Q: The target is a threonine/serine exporter family protein from Enterocloster aldenensis, possibly a single domain of it.

Target sequence: MEVSRYLDLFVDIGQAMLEAGAGIHRVEDTIYRLCGAYGLGRADIFAIRSLILVTIREDTGKSYTDSRRIYGIGTNMARLEELNALSRYICRERPEAAEIDSEKGRMRGEEDEGKI

Starting nanobody, numbered sequentially along the chain: QVQLVESGGGPVEAGGSLRLSCAASGRTKSIIFMAWFRQAPGKEREFLSVLNWVLNTTSIADSVKGRFTMSRDPAKITVYLQMNGLKPEDTAVYYCAATTPDNFGWRSDPSAYSDWGQGTQVTVSS

Predicted starting complex, target first:
Amino acid sequence: MEVSRYLDLFVDIGQAMLEAGAGIHRVEDTIYRLCGAYGLGRADIFAIRSLILVTIREDTGKSYTDSRRIYGIGTNMARLEELNALSRYICRERPEAAEIDSEKGRMRGEEDEGKI
Amino acid sequence: QVQLVESGGGPVEAGGSLRLSCAASGRTKSIIFMAWFRQAPGKEREFLSVLNWVLNTTSIADSVKGRFTMSRDPAKITVYLQMNGLKPEDTAVYYCAATTPDNFGWRSDPSAYSDWGQGTQVTVSS
């Protein structure tokens, strides 16, 4: 389902930001704006250091929920800047889910290679 | 600052069909939803249908479900309302509306939409 797929991708971004050391409020704002850019529905977002929980409610009454257990938080300013830039790009250009998946894969690959 | 222009209205006999068009121009990349409303004389504006422009999904009001369908042409930045089985009760001014990312109101509520067309008259005769 398209709503569930986009929600999953956006929570992935928020999780990566939190793990890179973003503040809780910033993570919640980023997910909120991503959901709004695609018109997914009314989003309720709750984040703490150990958990991200998001519920989308559509006008039809259908709802979607995604949650992520967070196991570790570090500090990676370069990663955080990349994630911020990605979120702005997605909100502006509204790419298809496959492109967002590709960018996430590229960023994950670069992170692994850069840890030499 | 999206400009919306409706067309395709006019007189039609009961049981007939019309296709309305709404072409968008201006800052169209910011559009999230486009919707159709209508207003009969002496009545409040009635929600008919909405299209999520980003996801290409549609929803239609129960009152016209099965008779009206909404679609789009992304190349022309245009939405359509196909109206079949028209009845005299369908006589109204038909409006196109659009909203942007900053507006998350209920999709069936006219106040959720920031940009409106001038309307096109549909008159269904017996």
């Amino acid at each position: 389902m398209e709503v569930s797929r986009y929600l999953d991708l956006f929570v992935d971004i928020g999780q990566a930001m939190l793990e890179a050391g973003a503040g809780i409020h910033r993570v919640e704002d980023t997910i909120y704006r991503l959901c709004g850019a695609y018109g997914l529905g009314r989003a309720d977002i709750f984040a703490i250091r150990s958990l991200i929980l998001v519920t989308i409610r559509e006008d039809t009454g259908k709802s979607y929920t995604d949650s992520r257990r967070i196991y570790g938080i570090g500090t990676n300013m370069a990663r955080l800047e990349e994630l911020n830039a990605l979120s702005r790009y997605i909100c502006r250009e509204r790419p298809e889910a496959a492109e967002i998946d590709s960018e996430k894969g590229r960023m994950r690959g670069e992170e692994d290679e850069g840890k030499i | 600052q999206v400009q919306l222009v409706e067309s395709g209205g006019g007189p039609v006999e009961a049981g007939g069909s019309l296709r309305l068009s709404c072409a968008a121009s201006g800052r169209t990349k910011s559009i999230i939803f486009m919707a159709w409303f209508r207003q009969a004389p002496g009545k409040e504006r009635e929600f008919l249908s909405v299209l999520n422009w980003v996801l290409n999904t549609t929803s239609i009001a129960d009152s016209v479900k099965g008779r009206f369908t909404m679609s789009r042409d992304p190349a022309k930045i245009t939405v359509y309302l196909q109206m079949n089985g028209l009845k005299p009760e369908d006589t109204a001014v038909y409006y196109c509306a659009a909203t942007t990312p900053d507006n998350f109101g209920w999709r069936s509520d006219p106040s959720a939409y920031s940009d409106w067309g001038q309307g096109t008259q549909v008159t269904v005769s017996s």

A: All structures and outcomes here come from computation, not from measurement.

Q: The first design makes I32->N, N52->L and L55->V in the binder. What do those residues touch, and what happens?

A: I32 in CDR1 rests against target A37 and R94. In CDR2, N52 hydrogen-bonds to the backbone of target Y38 and G39, and L55 lies against target Y6. The design scores far below the start, with no reliable binding mode. Leucine cannot make asparagine's side-chain hydrogen bonds, which may contribute.

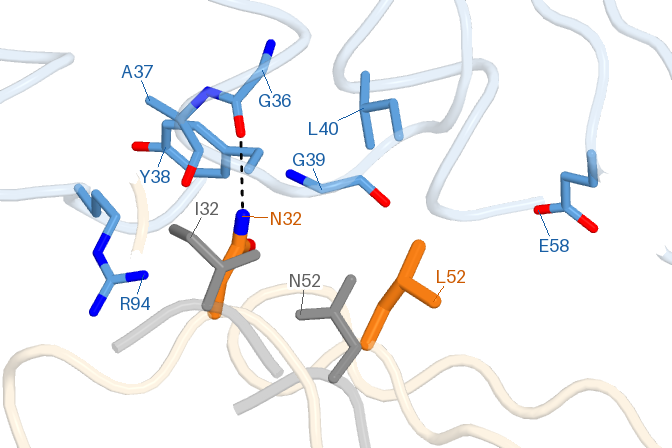
I32->N and N52->L near target A37, Y38, G39 and R94, with old side chains gray, new ones orange and target residues blue. Throughout, dashed lines are the polar contacts of just the one model drawn; the description keeps to bonds found in a majority of the models.

Q: What about S30->D, I32->F, F33->I and F104->D?

A: S30 grazes target R94, I32 meets A37 and R94, F33 covers G39, and F104 in CDR3 leans on target Y32 and G36. Predicted affinity falls sharply, and the binder's placement becomes uncertain. Crowding at 32 or the added negative charges could be responsible.

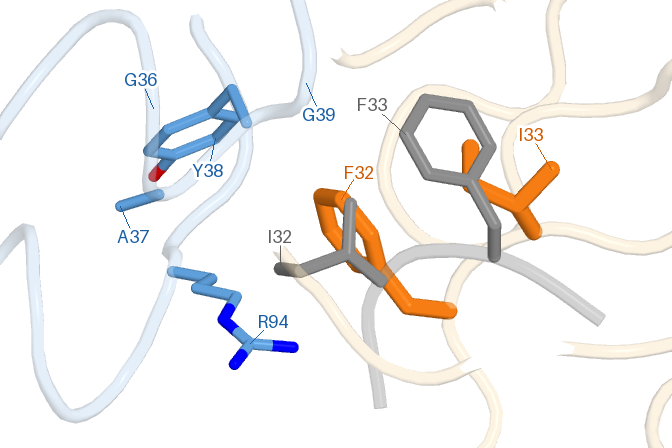
I32->F and F33->I beside target A37, G39 and R94.

Q: And N52->L, V54->F, F104->R and R107->Q?

A: Besides the N52 and F104 contacts, this involves V54, which sits against target Y38 and R94, and R107, which lies along target D59 and bonds to it through the backbone. The design underperforms badly in silico, without a dependable pose. Removing N52's hydrogen bonds is again a suspect, as is losing a positive charge beside an aspartate.

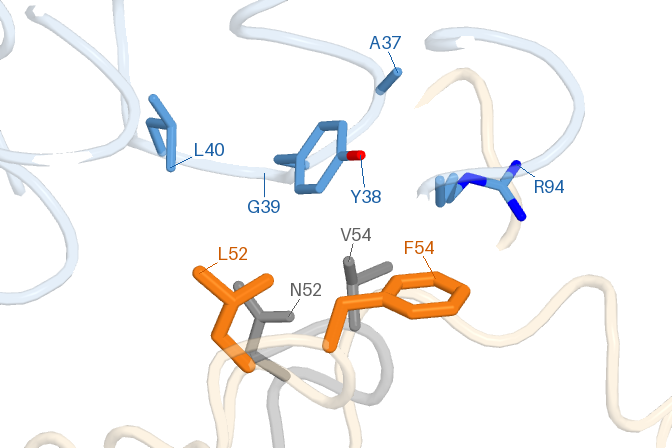
V54->F and N52->L near target Y38, G39 and R94.

Q: Next come V54->N, N103->D and S114->D. Only V54 has steady partners, target Y38 and R94.

A: This comes out far behind in the prediction, and no trustworthy complex forms. A polar amide may suit the tyrosine ring less than valine does, although the new aspartates in CDR3 could also matter.

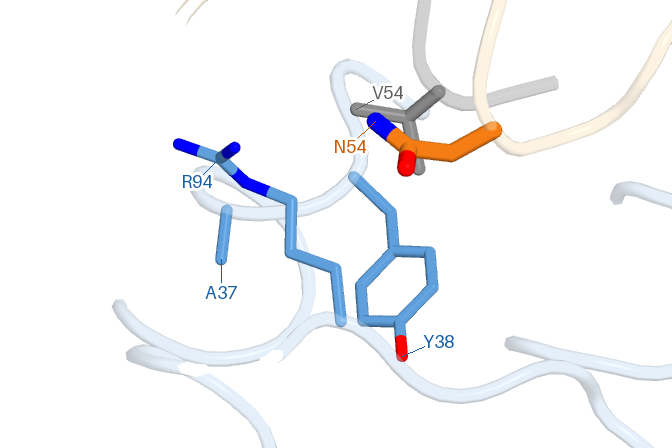
V54->N beside target Y38 and R94.

Q: How do I32->Q, F104->L and W106->H fare?

A: I32 touches target A37 and R94, F104 touches target Y32 and G36, and W106 rests on target D59. The combination is computed to be strongly unfavorable, so the start remains the working design. With the pose unresolved, contacts offer no explanation.

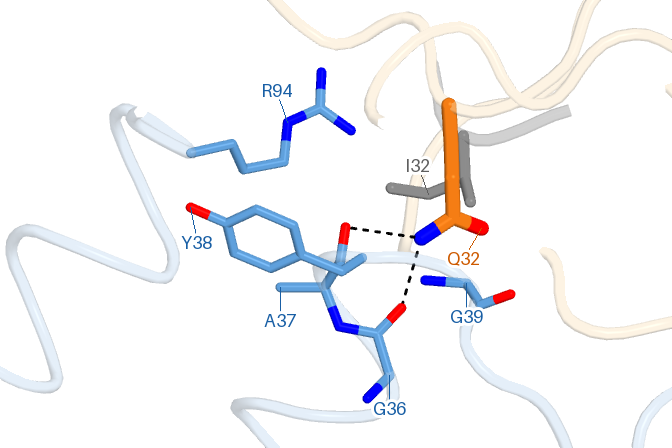
I32->Q near target A37 and R94.

Q: F33->N and F104->N replace the rings lying against target G39 and against target Y32 and G36. What follows?

A: Predicted affinity rises, and this becomes the working design. N33 has no lasting partner, while N104 hydrogen-bonds to target Y32. That bond may help, or shedding a bulky ring may let the loops settle; the two changes are not separated. In this model W106 also reaches target R42 and E58, and R107 forms a salt bridge with D59.

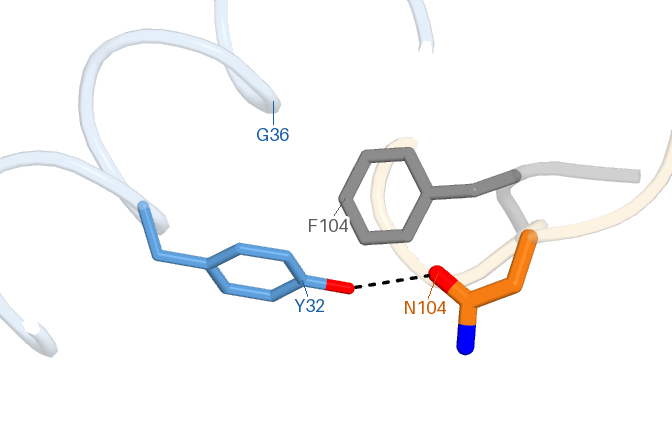
F104->N beside target Y32 and G36.

Q: From there, what do N104->D, W106->S and S108->T do?

A: N104 has its bond to target Y32, W106 spans target R42, E58 and D59, and S108 brushes D59. The design scores below the working design. D104 loses the bond, and S106 and T108 only skim D59. Aspartate lacks the amide's hydrogen-bond donor and serine covers little surface, so either loss could count.

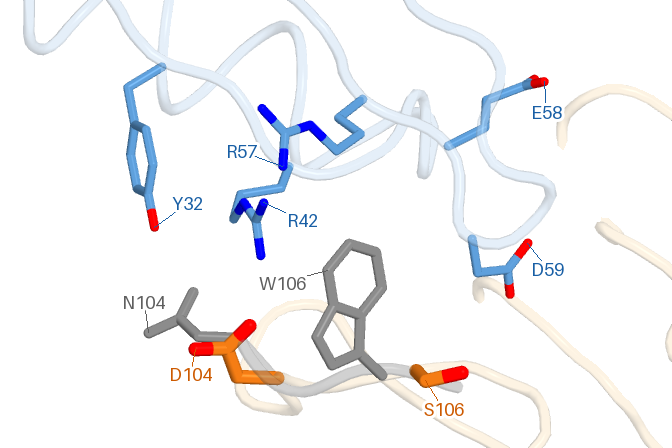
W106->S and N104->D near target Y32, R42, E58 and D59.

Q: Consider S30->D, I32->N, N52->T and V54->G, whose original residues gather around target A37, Y38, G39 and R94.

A: The design falls far behind in the prediction and has no convincing placement. Glycine removes the side chain against Y38, and threonine may be too short to reach the backbone as N52 does. Several neighboring supports probably weaken together.

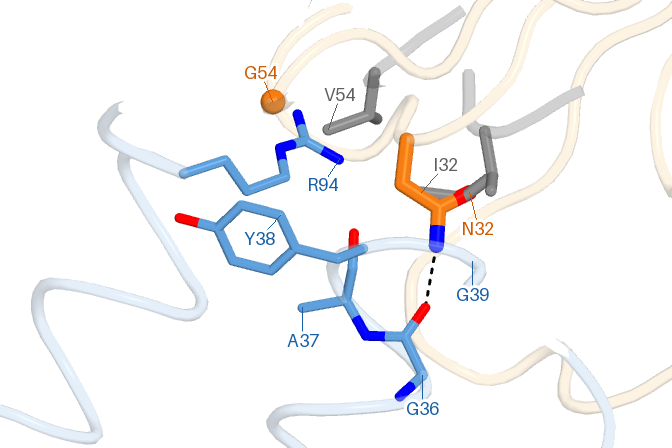
I32->N and V54->G near target A37, Y38 and R94.

Q: What about I32->L and S108->D, where I32 meets target A37 and R94, and S108 lightly touches D59?

A: The pair underperforms in silico. L32 shifts to target Y38 and G39, and binder P101 now touches A37. D108 makes no persistent contact, and R107 loses its backbone bond to D59. Repulsion between the aspartates might displace CDR3, or leucine's different branching might reseat the binder.

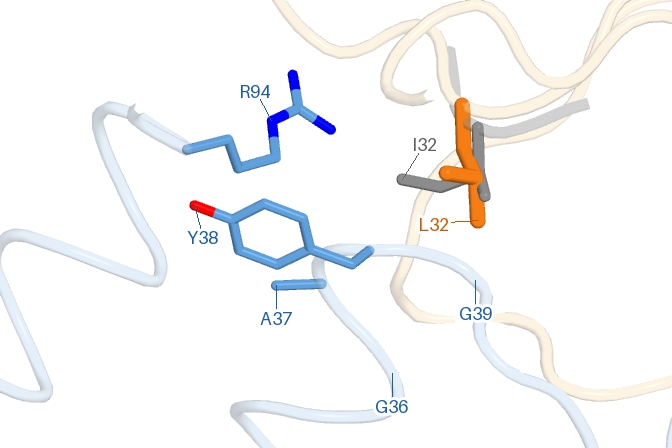
I32->L beside target A37, Y38, G39 and R94.

Q: Now V54->F, N104->M and W106->Q?

A: V54 adjoins target Y38 and R94, N104 bonds to target Y32, and W106 covers R42, E58 and D59. The design scores about level with the working design, which stays. F54 keeps valine's partners, M104 moves to target G41 and R42, Q106 touches D59, and binder L55 gains target L40. New packing may offset the lost bond, and a larger hydrophobe at 54 appears tolerable here.

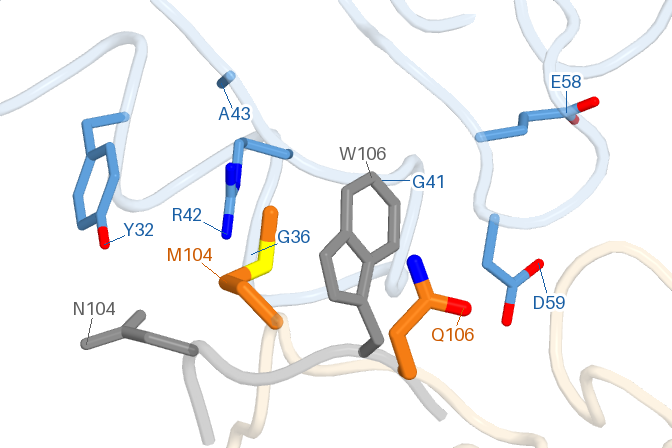
N104->M and W106->Q near target Y32, G41, R42 and D59.

Q: How about K29->R and P101->S? K29 has a backbone hydrogen bond to target R94, and P101 grazes G36 and R94.

A: Predicted affinity is essentially unchanged, and neither is kept. R29 retains the bond, as expected for one that does not use its side chain. S101 loses contact, suggesting the proline's touch adds little.

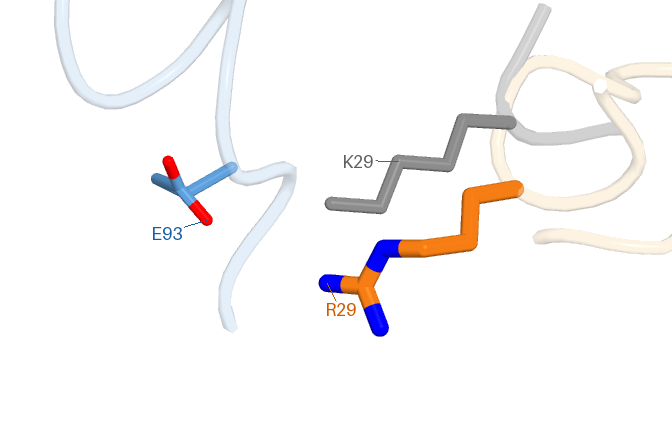
K29->R near target E93.

Q: And L55->F with S59->G, both in CDR2? L55 lies against target Y6, and binder S59 just reaches target T60.

A: These are computed to be very unfavorable. F55 touches target Y6, Y38 and L40, while G59 touches nothing consistently. The wider contact does not explain the drop. The ring may fit awkwardly, or glycine may loosen the binder's strand.

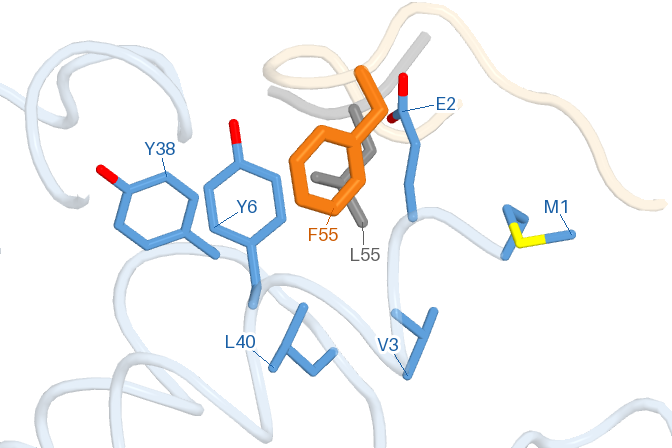
L55->F among target Y6, Y38 and L40.

Q: What comes of V54->L, L55->V, R107->E and S108->F?

A: V54 and L55 face target Y38, R94 and Y6, while R107 holds the salt bridge and backbone bond to target D59, with S108 alongside. The design scores far below the working design and finds no reliable pose. Glutamate puts like charges together at D59, a plausible cause among the four changes.

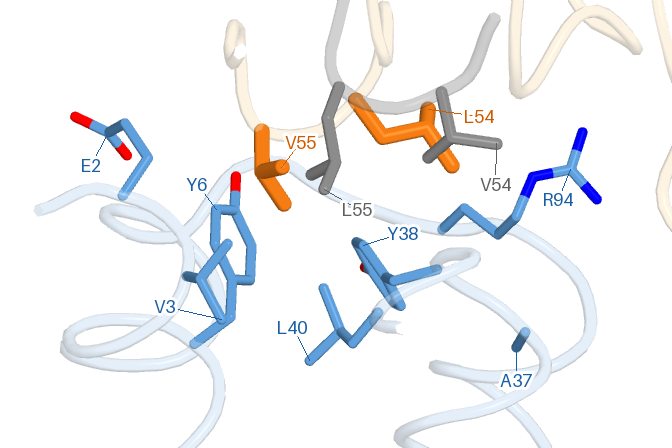
L55->V and V54->L near target Y6, Y38 and R94.

Q: Take I31->S, I32->V, V54->F and R107->L.

A: I31 brushes target R94, I32 meets A37 and R94, V54 meets Y38 and R94, and R107 pairs with D59. Predicted affinity falls steeply. S31 loses contact, V32 moves to Y38, and F54 keeps only R94. L107 retains the backbone bond to D59 and S108 adds another, but the salt bridge is gone. Backbone bonds may be unable to replace it, though the disturbed packing could matter as much.

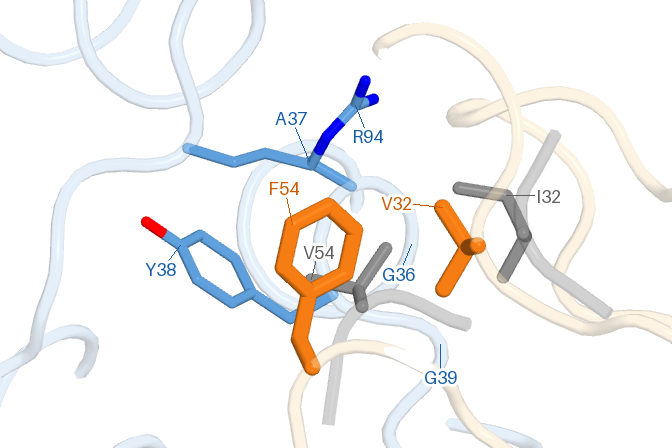
I32->V and V54->F beside target A37, Y38 and R94.

Q: What of I32->M and L55->V, at the contacts with target A37 and R94 and with Y6?

A: They come out behind in the prediction. M32 moves to target G39, and V55 touches Y6 and Y38. Like leucine and valine at 32, methionine gives up A37 and R94, which hints that isoleucine's shape matters there.

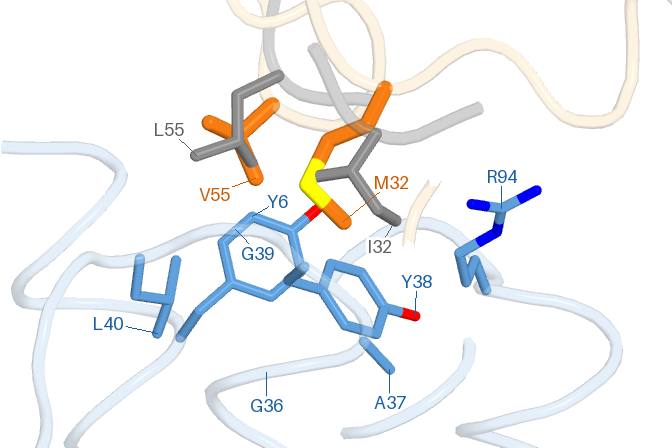
I32->M and L55->V near target Y6, Y38, G39 and R94.

Q: How do L55->I, W106->R and S108->G compare?

A: L55 touches target Y6, W106 covers R42, E58 and D59, and S108 grazes D59. This design outperforms the working design in silico and replaces it. I55 nestles against target Y6, Y38 and L40, R106 only skims D59, and G108 has no regular partner. Phenylalanine reached the same patch in a losing design, so any benefit at 55 probably depends on shape. Positive charge near D59 or a more flexible CDR3 could also contribute.

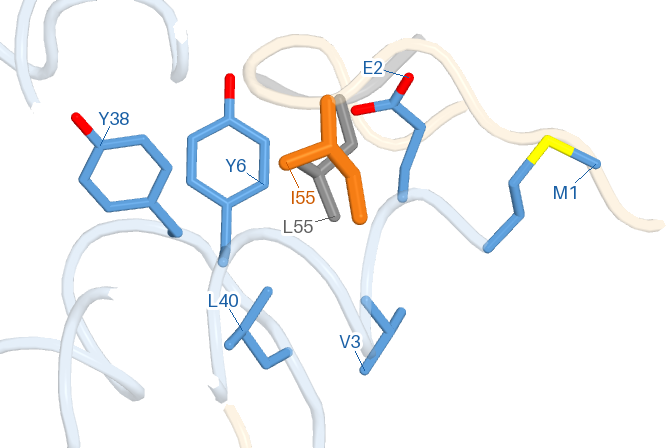
L55->I among target Y6, Y38 and L40.

Q: And K29->Q, P101->T, N103->S and P110->A?

A: K29 now has a salt bridge with target E93 as well as its backbone bond to R94. P101 brushes target G36, while N103 and P110 have no stable partners. The design scores above the working design and is carried forward. Q29 keeps the backbone bond without the salt bridge, the other new residues make no lasting contact, and binder D102 settles against G36. Replacing the prolines may let CDR3 adjust, but the contacts leave the gain largely unexplained.

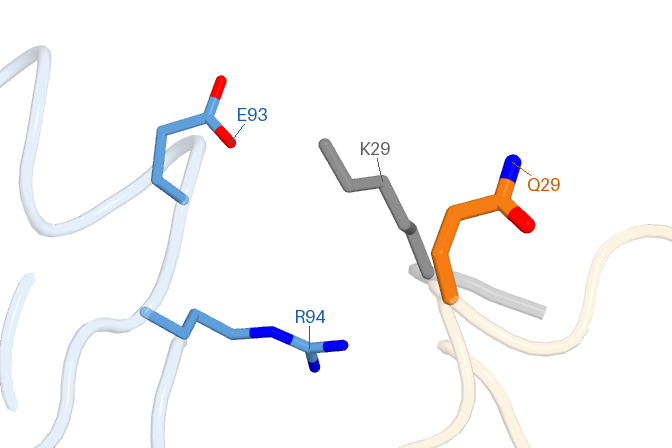
K29->Q beside target E93 and R94.

Q: Which design is best overall?

A: That last one, which comes out far ahead of the start and has a confidently predicted interface. It carries K29->Q, F33->N, L55->I, P101->T, N103->S, F104->N, W106->R, S108->G and P110->A.

Final sequence: QVQLVESGGGPVEAGGSLRLSCAASGRTQSIINMAWFRQAPGKEREFLSVLNWVINTTSIADSVKGRFTMSRDPAKITVYLQMNGLKPEDTAVYYCAATTTDSNGRRGDASAYSDWGQGTQVTVSS

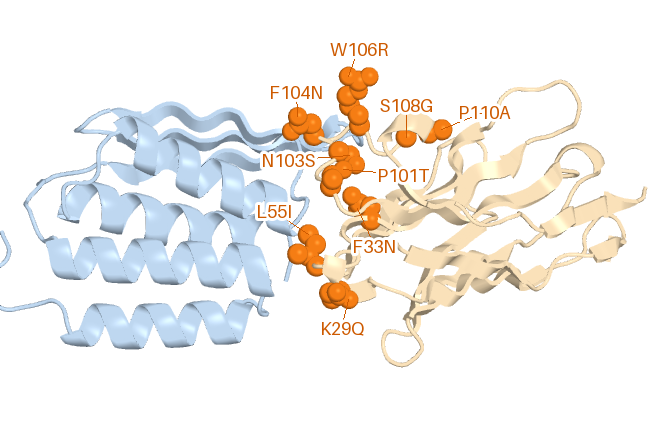
The whole final complex, with the target pale blue, the binder pale orange and side chains that differ from the start as orange spheres.

Q: What does this target want from a binder?

A: The predictions favor hydrophobic packing beside well-placed polar bonds. In CDR2, they favor asparagine at 52 for the backbone of target Y38 and G39, a hydrophobe such as valine at 54 against Y38 and R94, and isoleucine at 55 against Y6, Y38 and L40. Binder T57 adds contact with target E2.

In CDR1, Q29 and I31 bond to target R94 through the backbone, and 29 seems not to need a charge. Isoleucine is favored at 32, since every design replacing it falls behind, although it is not among the final model's main contacts.

In CDR3, the predictions favor arginine at 107 for target D59, with D102 against target G36. Aromatic rings at 33, 104 and 106 appear dispensable. Asparagine at 104 is retained, but its bond to target Y32 is not a main final contact.

The predictions disfavor replacing I32, N52 or R107, putting asparagine or glycine at 54 or valine or phenylalanine at 55, and adding acidic residues to CDR3, particularly near target D59. Every change comes in combination with others, so each of these preferences remains an inference.